# Side-chain replacements in a minibinder against a YdhG-like protein

The target was a YdhG-like domain-containing protein from a Tissierellia bacterium, possibly one domain of it: MKSNVDNYLEQNPRWKEIIIALRELLKPLDLAETISGGDISYTYQGRDVATIESLSRHVSLVFSKGVLLEDTDSVLEEPENGSIINRQLSFTTTEAVADRAEVIADFFDQAIELEKDGVKSVTEPDD

The starting binder had 63 residues: MSRKEKLKKRFKSSVKSYRFLKKQGNPYFDQWLSVLKKQIKKHGKELEKLGDDKYIKEYKKLN

Modelled complex:
Amino acid sequence: MKSNVDNYLEQNPRWKEIIIALRELLKPLDLAETISGGDISYTYQGRDVATIESLSRHVSLVFSKGVLLEDTDSVLEEPENGSIINRQLSFTTTEAVADRAEVIADFFDQAIELEKDGVKSVTEPDD
Amino acid sequence: MSRKEKLKKRFKSSVKSYRFLKKQGNPYFDQWLSVLKKQIKKHGKELEKLGDDKYIKEYKKLN
């Protein structure tokens, strides 16, 4: 019997190995993994922390409170959708995931600490 | 990279984000501005303990 994430991987075969590599890095973290909005979502006690997005040219690992993360090596990217608060890492190879394993772990440690500190999500006042 | 240099980079990263969000002028970011200010202060105080007080002085000038 296949999980929702197994079904996601079957629908995204181009990026499957990169997504598996990311999931392995995130597996020991105290996060829940779900499918939300057509992407793989990681939550801490029901609050959004990060998503894995399959795009036409790369896989993105998107941090929902990304602007709050301390990015000492200046590796976080602003998303193409113009989000003020989200930041991401882009991957086209499994070697890039492995090379960035410590940076990914550090960003997740920071993101989880924000949730433990009670930092609330922010939404813009529109519509 | 030394511990001191890493702290300086963390301080600069948080200041950059603070100024970016402050410039938006949106009160929905007030809690997040406070979070960033605490990060900046924390790193500035740690650098002061290591003998460099330039950073905590910069923190005190943030509005």

The site joined a hydrophobic patch on the target (Val67, Leu68, Ile84, Ile85, Val119 and Val122) to a polar loop carrying Glu70, Asp71 and Thr72. The binder lay across both with its first two helices and the loop connecting them. All structures and binding outcomes here were computed, and none was measured. Each design was built on, and compared with, the best one so far, called the incumbent.

## Lys6Ile/Tyr28Asp

Binder Lys6, in the first helix, grazed target Thr72, while Tyr28, in the connecting loop, lay against target Glu124 and Pro125. The pair of replacements was predicted to stabilize the complex, and this design became the incumbent.

Ile6 still only grazed Thr72. Asp28 gave up the tyrosine's contacts and just reached Val122, while binder Gln31 gained packing against Val119. The ring was evidently dispensable, but neither replacement could be credited alone.

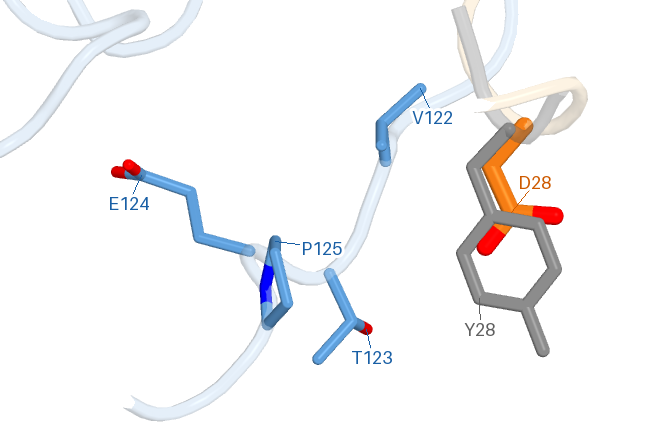
Tyr28Asp near target Val122, Glu124 and Pro125, with the old side chain gray, the new one orange and target residues blue. These views use one predicted model apiece and draw its polar contacts as dashes; the description keeps to bonds found in a majority of the models.

## Lys9Asn/Trp32Phe/Lys42Arg

Binder Lys9 rested on target Thr72. In the second helix, Trp32 covered much of the hydrophobic patch and hydrogen-bonded to the target's Lys120 backbone, while Lys42 had no lasting contact. These replacements were expected to help, and all were carried forward.

Asn9 added a hydrogen bond to the Thr72 backbone, and Arg42 formed a salt bridge with Glu70. Phe32 lost the Lys120 bond and a contact with Ser121 but kept the hydrophobic packing. The new polar links or the smaller ring's fit could have supplied the gain.

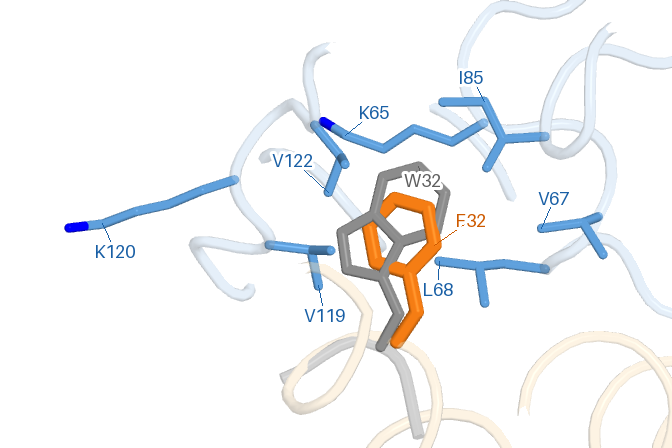
Trp32Phe among target Lys65, Val67, Leu68, Ile85, Val119, Lys120 and Val122.

## Lys41Arg

Binder Lys41, in the second helix, made no persistent contact with the target. Arginine left the predicted stability essentially unchanged, and the incumbent stayed. It found no partner either, as suited an exchange of like charges away from the interface.

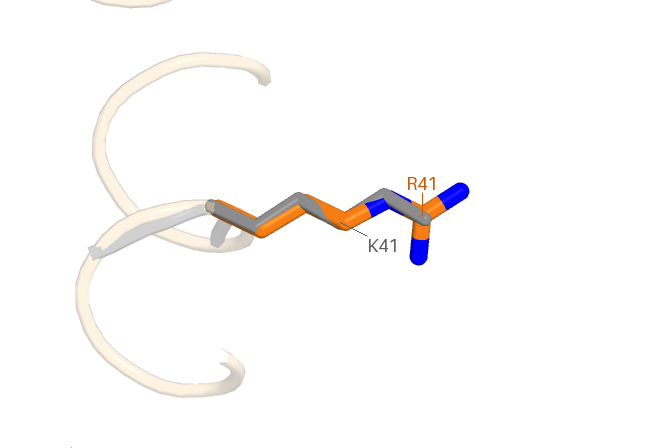
Lys41Arg, with no target residue near enough to draw.

## Phe20Tyr/Gln24Asn

Binder Phe20 and Gln24, a turn apart in the first helix, both leaned on target Ile84. Replacing them was expected to hurt, so the design was set aside.

Tyr20 kept its packing, but the shorter Asn24 scarcely reached Ile84. Reduced cover of that hydrophobic side chain was a plausible cause, although a cost from the added hydroxyl could not be excluded.

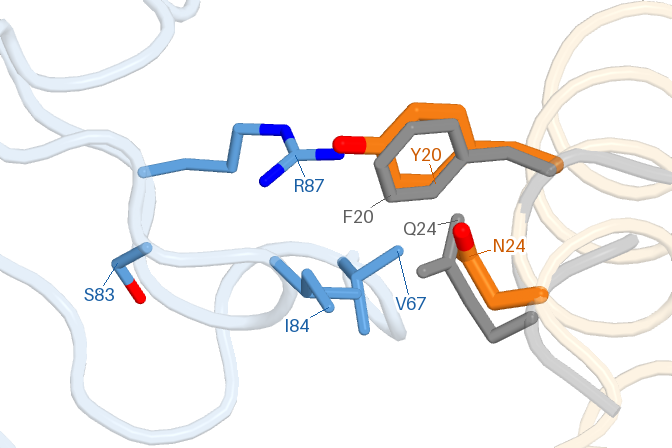
Phe20Tyr/Gln24Asn beside target Val67, Ser83, Ile84 and Arg87.

## His43Leu

Binder His43, in the second helix, packed against target Glu70 and hydrogen-bonded to it. Leucine was predicted to stabilize the complex, giving a new incumbent.

Leu43 hardly touched Glu70. Elsewhere in the binder, Arg10 regained packing on Thr72, and Gln31 lost its bond to the Gly118 backbone. These contacts did not readily explain the gain. Leucine's preference for helices may have contributed, and Glu70 still had Arg10 and Arg42 as partners.

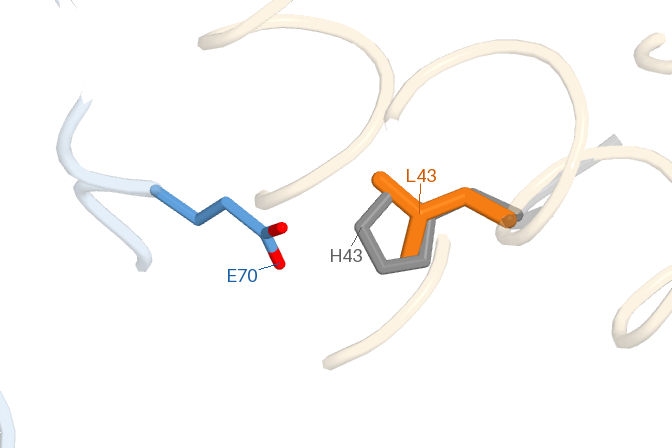
His43Leu next to target Glu70.

## Ser14His

Binder Ser14, in the first helix, only brushed target Glu70. Histidine was predicted to destabilize the complex severely and was not kept.

His14 made no stable contact, binder Asn9 lost its bond to the Thr72 backbone, and Gln39 stopped packing on Glu70. The ring probably needed more room than this position offered, disturbing the fit along the polar loop.

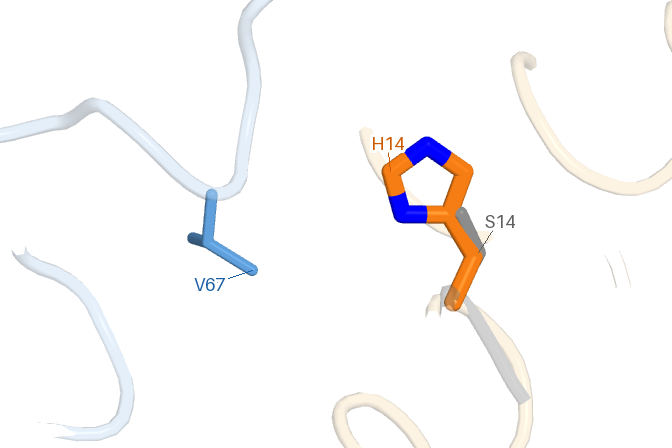
Ser14His near target Val67, with the old binder laid onto the new pose.

## Gln39Asn

Binder Gln39, in the second helix, hydrogen-bonded to the target's Leu68 backbone and lay against Glu70. Shortening it was expected neither to help nor to hurt, and the incumbent remained.

Asn39 made only glancing contact with either residue, and binder Arg10 lost its packing on Thr72. The glutamine's hydrogen bond apparently contributed little overall.

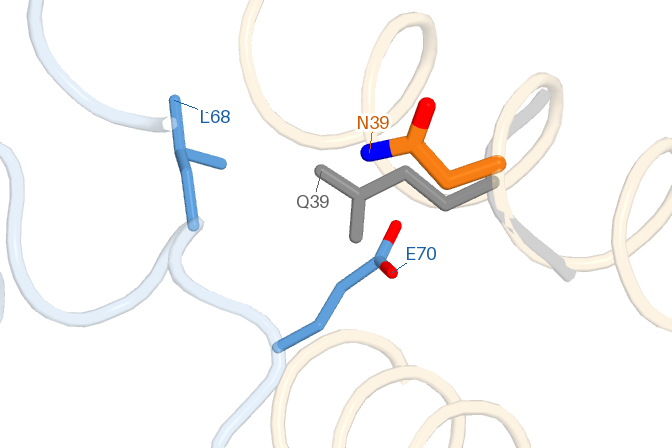
Gln39Asn beside target Leu68 and Glu70.

## Leu21Arg/Arg42Leu

Binder Leu21, in the first helix, sat against target Val67, and Arg42 paired with Glu70. This combination was expected to hurt badly and was dropped.

The binder could not be placed reliably, so its new contacts were unknown. Putting a charge beside the hydrophobic patch and removing a salt bridge were both plausible causes.

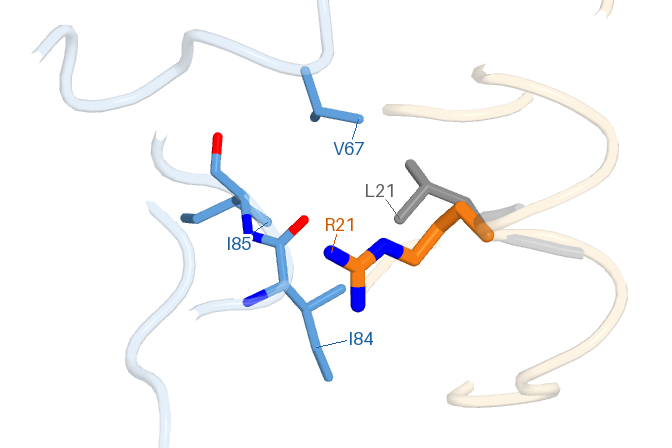
Leu21Arg near target Val67, Ile84 and Ile85, with the variant laid onto the incumbent's pose.

## Gln31Ile

Binder Gln31, early in the second helix, packed on target Val119 and hydrogen-bonded to the Lys120 backbone. A large destabilization was predicted for isoleucine, and glutamine was retained.

Ile31 still touched Val119, but its side chain could not make the hydrogen bond. The binder shifted, with Ile6 and Asn9 leaving Thr72 and Arg10 engaging Asp71 and Ser74. The glutamine amide had probably helped hold the binder in register.

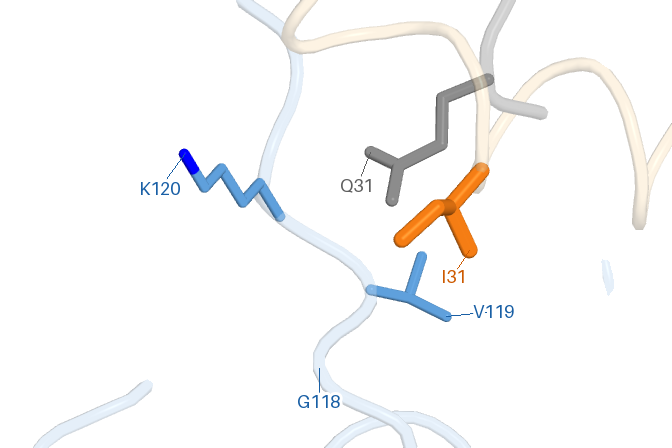
Gln31Ile against target Gly118, Val119 and Lys120.

## Arg10Ala

From the first helix, binder Arg10 formed salt bridges with target Glu70 and Asp106, hydrogen-bonded to Thr72, and packed on Glu70 and Thr72. Alanine was expected to hurt greatly, so the incumbent stood.

Ala10 kept only the packing on Thr72. Binder Asn9 also let go of Thr72, and Ser13 lost its bond to the Asp71 backbone. The long, positive side chain seemed to secure this acidic region for its neighbors as well.

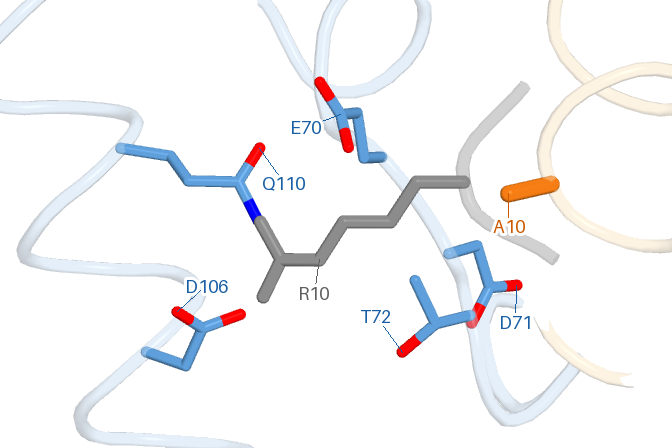
Arg10Ala among target Glu70, Asp71, Thr72, Asp106 and Gln110.

## Phe20Leu

The ring of binder Phe20 rested on target Ile84. With leucine there, predicted stability was about the same, and the replacement was not adopted.

Leu20 also packed on Ile84, and binder Gln31 recovered its bond to the Gly118 backbone. This contact apparently did not require an aromatic ring.

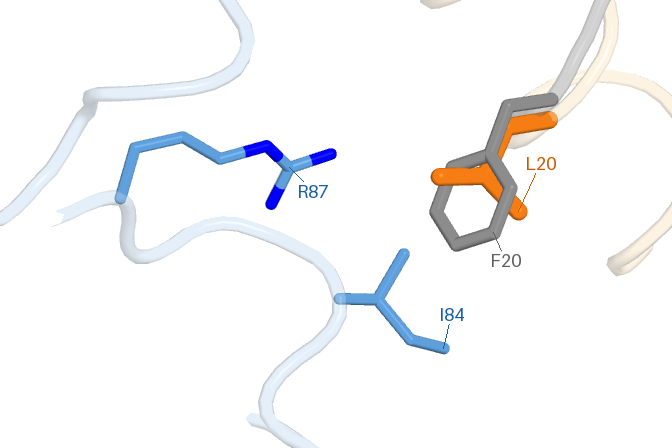
Phe20Leu beside target Ile84 and Arg87.

## Arg10Met/Gln31Tyr/Gln39Leu

Binder Arg10 bridged target Glu70 and Asp106, while Gln31 and Gln39 bonded to the backbones of Lys120 and Leu68, respectively. Together, the replacements were predicted to destabilize the complex sharply, and none was kept.

No dependable binding arrangement emerged. The earlier single replacements made the loss of Arg10 or Gln31 the likelier cause, though this design could not separate the effects.

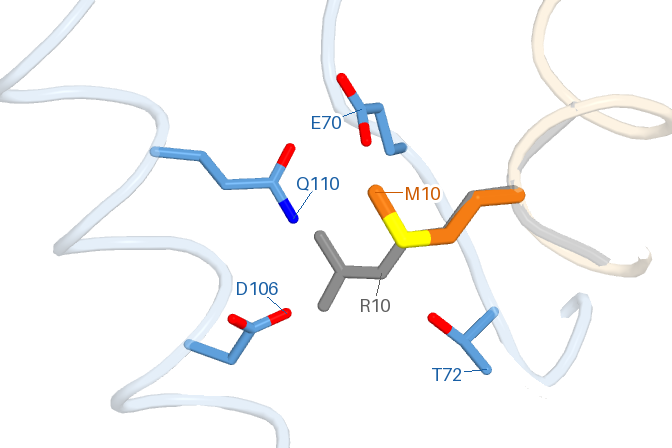
Arg10Met near target Glu70, Thr72, Asp106 and Gln110, with the variant laid onto the incumbent's pose.

## Arg10Tyr

Binder Arg10 again began with its links to target Glu70, Thr72 and Asp106. Tyrosine was expected to hurt substantially and was discarded.

The binder moved. Tyr10 bonded to the Leu69 backbone and packed on Asp71, while Ser13 found Glu78 and Arg87, and Ile6 and Asn9 left Thr72. As alanine had also fared poorly, the likely problem was the missing charged group, for which bulk was no substitute.

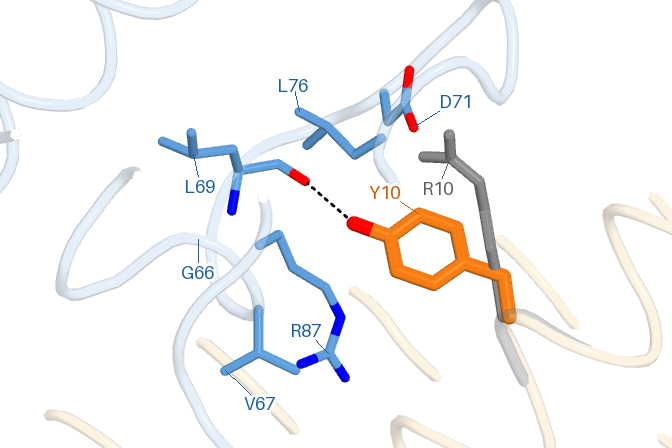
Arg10Tyr near target Val67, Leu69, Asp71 and Arg87, with the old binder laid onto the new pose.

## Phe29Tyr

Binder Phe29, in the connecting loop, nestled against target Ile84, Ile85 and Val122. Adding a hydroxyl made no appreciable difference to predicted stability, so phenylalanine stayed. Tyr29 touched the same residues, suggesting that the shared ring did the work.

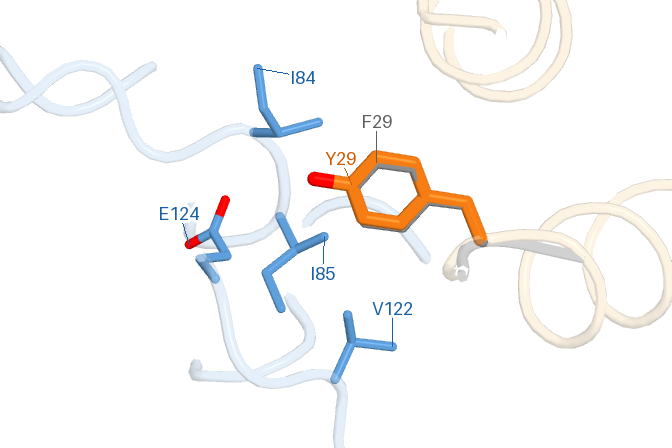
Phe29Tyr among target Ile84, Ile85, Val122 and Glu124.

## Leu21Phe/Phe32Glu

Binder Leu21 contacted target Val67, and Phe32 filled the middle of the hydrophobic patch. The prediction for this pair was a far less stable complex, and the incumbent was kept.

The binder had no trustworthy placement. Burying a carboxylate among target Val67, Leu68, Ile85 and Val119 would probably be costly, although crowding by Phe21 could also have contributed.

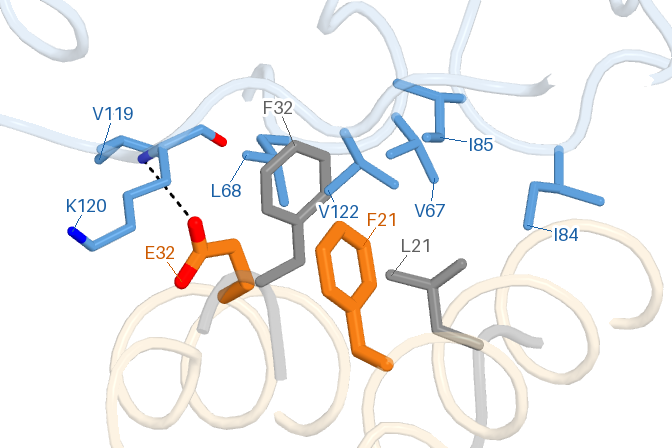
Leu21Phe/Phe32Glu near target Val67, Leu68, Ile85, Val119 and Val122.

## Gln39Arg/Arg42Ser/Leu43Phe

All three binder positions faced target Glu70. Gln39 packed on it while bonding to the Leu68 backbone, Arg42 made a salt bridge, and Leu43 skimmed it. The set was expected to hurt heavily and went no further.

Arg39 kept the backbone bond and took over the salt bridge, Phe43 packed on Glu70, and Ser42 lost contact. Meanwhile, binder Asn9 and Arg10 lost their hydrogen bonds to Thr72. Added bulk around Glu70 may have disturbed the first helix's hold on the loop.

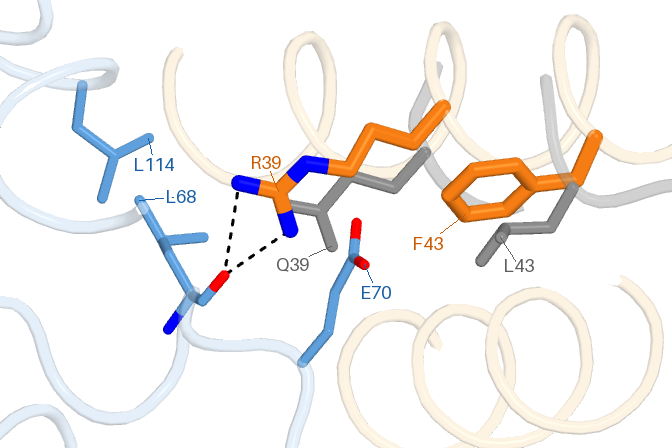
Gln39Arg and Leu43Phe near target Leu68, Glu70 and Leu114.

## Asn9Arg/Phe20Leu

Binder Asn9 packed on target Thr72 and bonded to its backbone, while Phe20 lay on Ile84. These replacements were predicted to be roughly neutral, leaving the incumbent in place.

Arg9 traded the backbone bond for a salt bridge with Asp73. Leu20 kept contact with Ile84, though binder Phe29 lost it. Since Phe20Leu alone had been neutral, the trade at position 9 was probably about even.

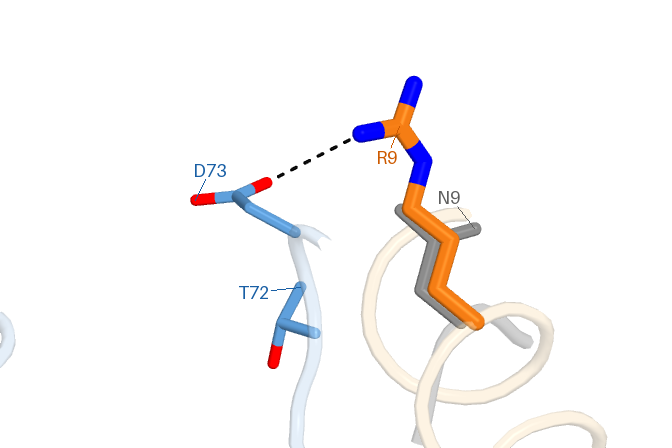
Asn9Arg beside target Thr72 and Asp73.

## The final design

The best design carried Lys6Ile/Lys9Asn/Tyr28Asp/Trp32Phe/Lys42Arg/His43Leu. It had a confidently modelled interface and was predicted to form a far more stable complex than the starting binder.

Its sequence was: MSRKEILKNRFKSSVKSYRFLKKQGNPDFDQFLSVLKKQIKRLGKELEKLGDDKYIKEYKKLN

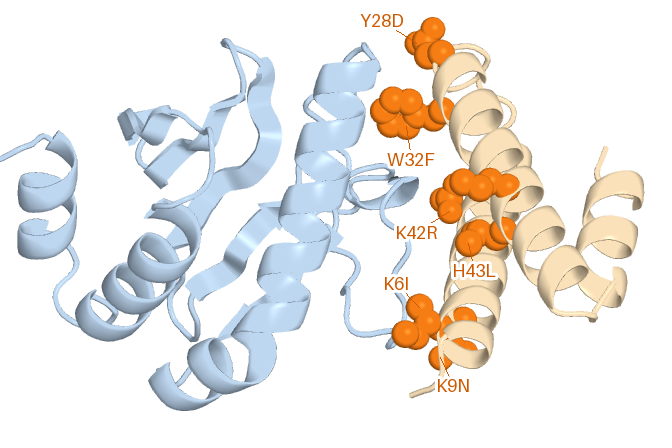
The final complex, with the target pale blue, the binder pale orange and side chains that differ from the start as orange spheres.

## What the target wanted from a binder

At the target's acidic region, the predictions favored arginine at binder position 10, reaching Glu70, Thr72 and Asp106, and a small residue at 14. They favored leucine over histidine at 43. Asn9 and Arg42 added polar links, although their individual contributions were never isolated.

Over the hydrophobic patch, the favored design centered on Phe32, flanked by Leu21, Phe29, Val35 and Leu36, with Gln31 bonding to the target's Lys120 backbone at the edge. Leucine at 20, tyrosine at 29, asparagine at 39 and arginine at 41 were each tolerated.

The predictions argued most directly against removing Arg10, placing a bulky ring at 14, or exchanging the amide at 31 for a hydrophobic branch. Combined replacements also cautioned against charges at 21 or 32, shortening Gln24, and crowding Glu70.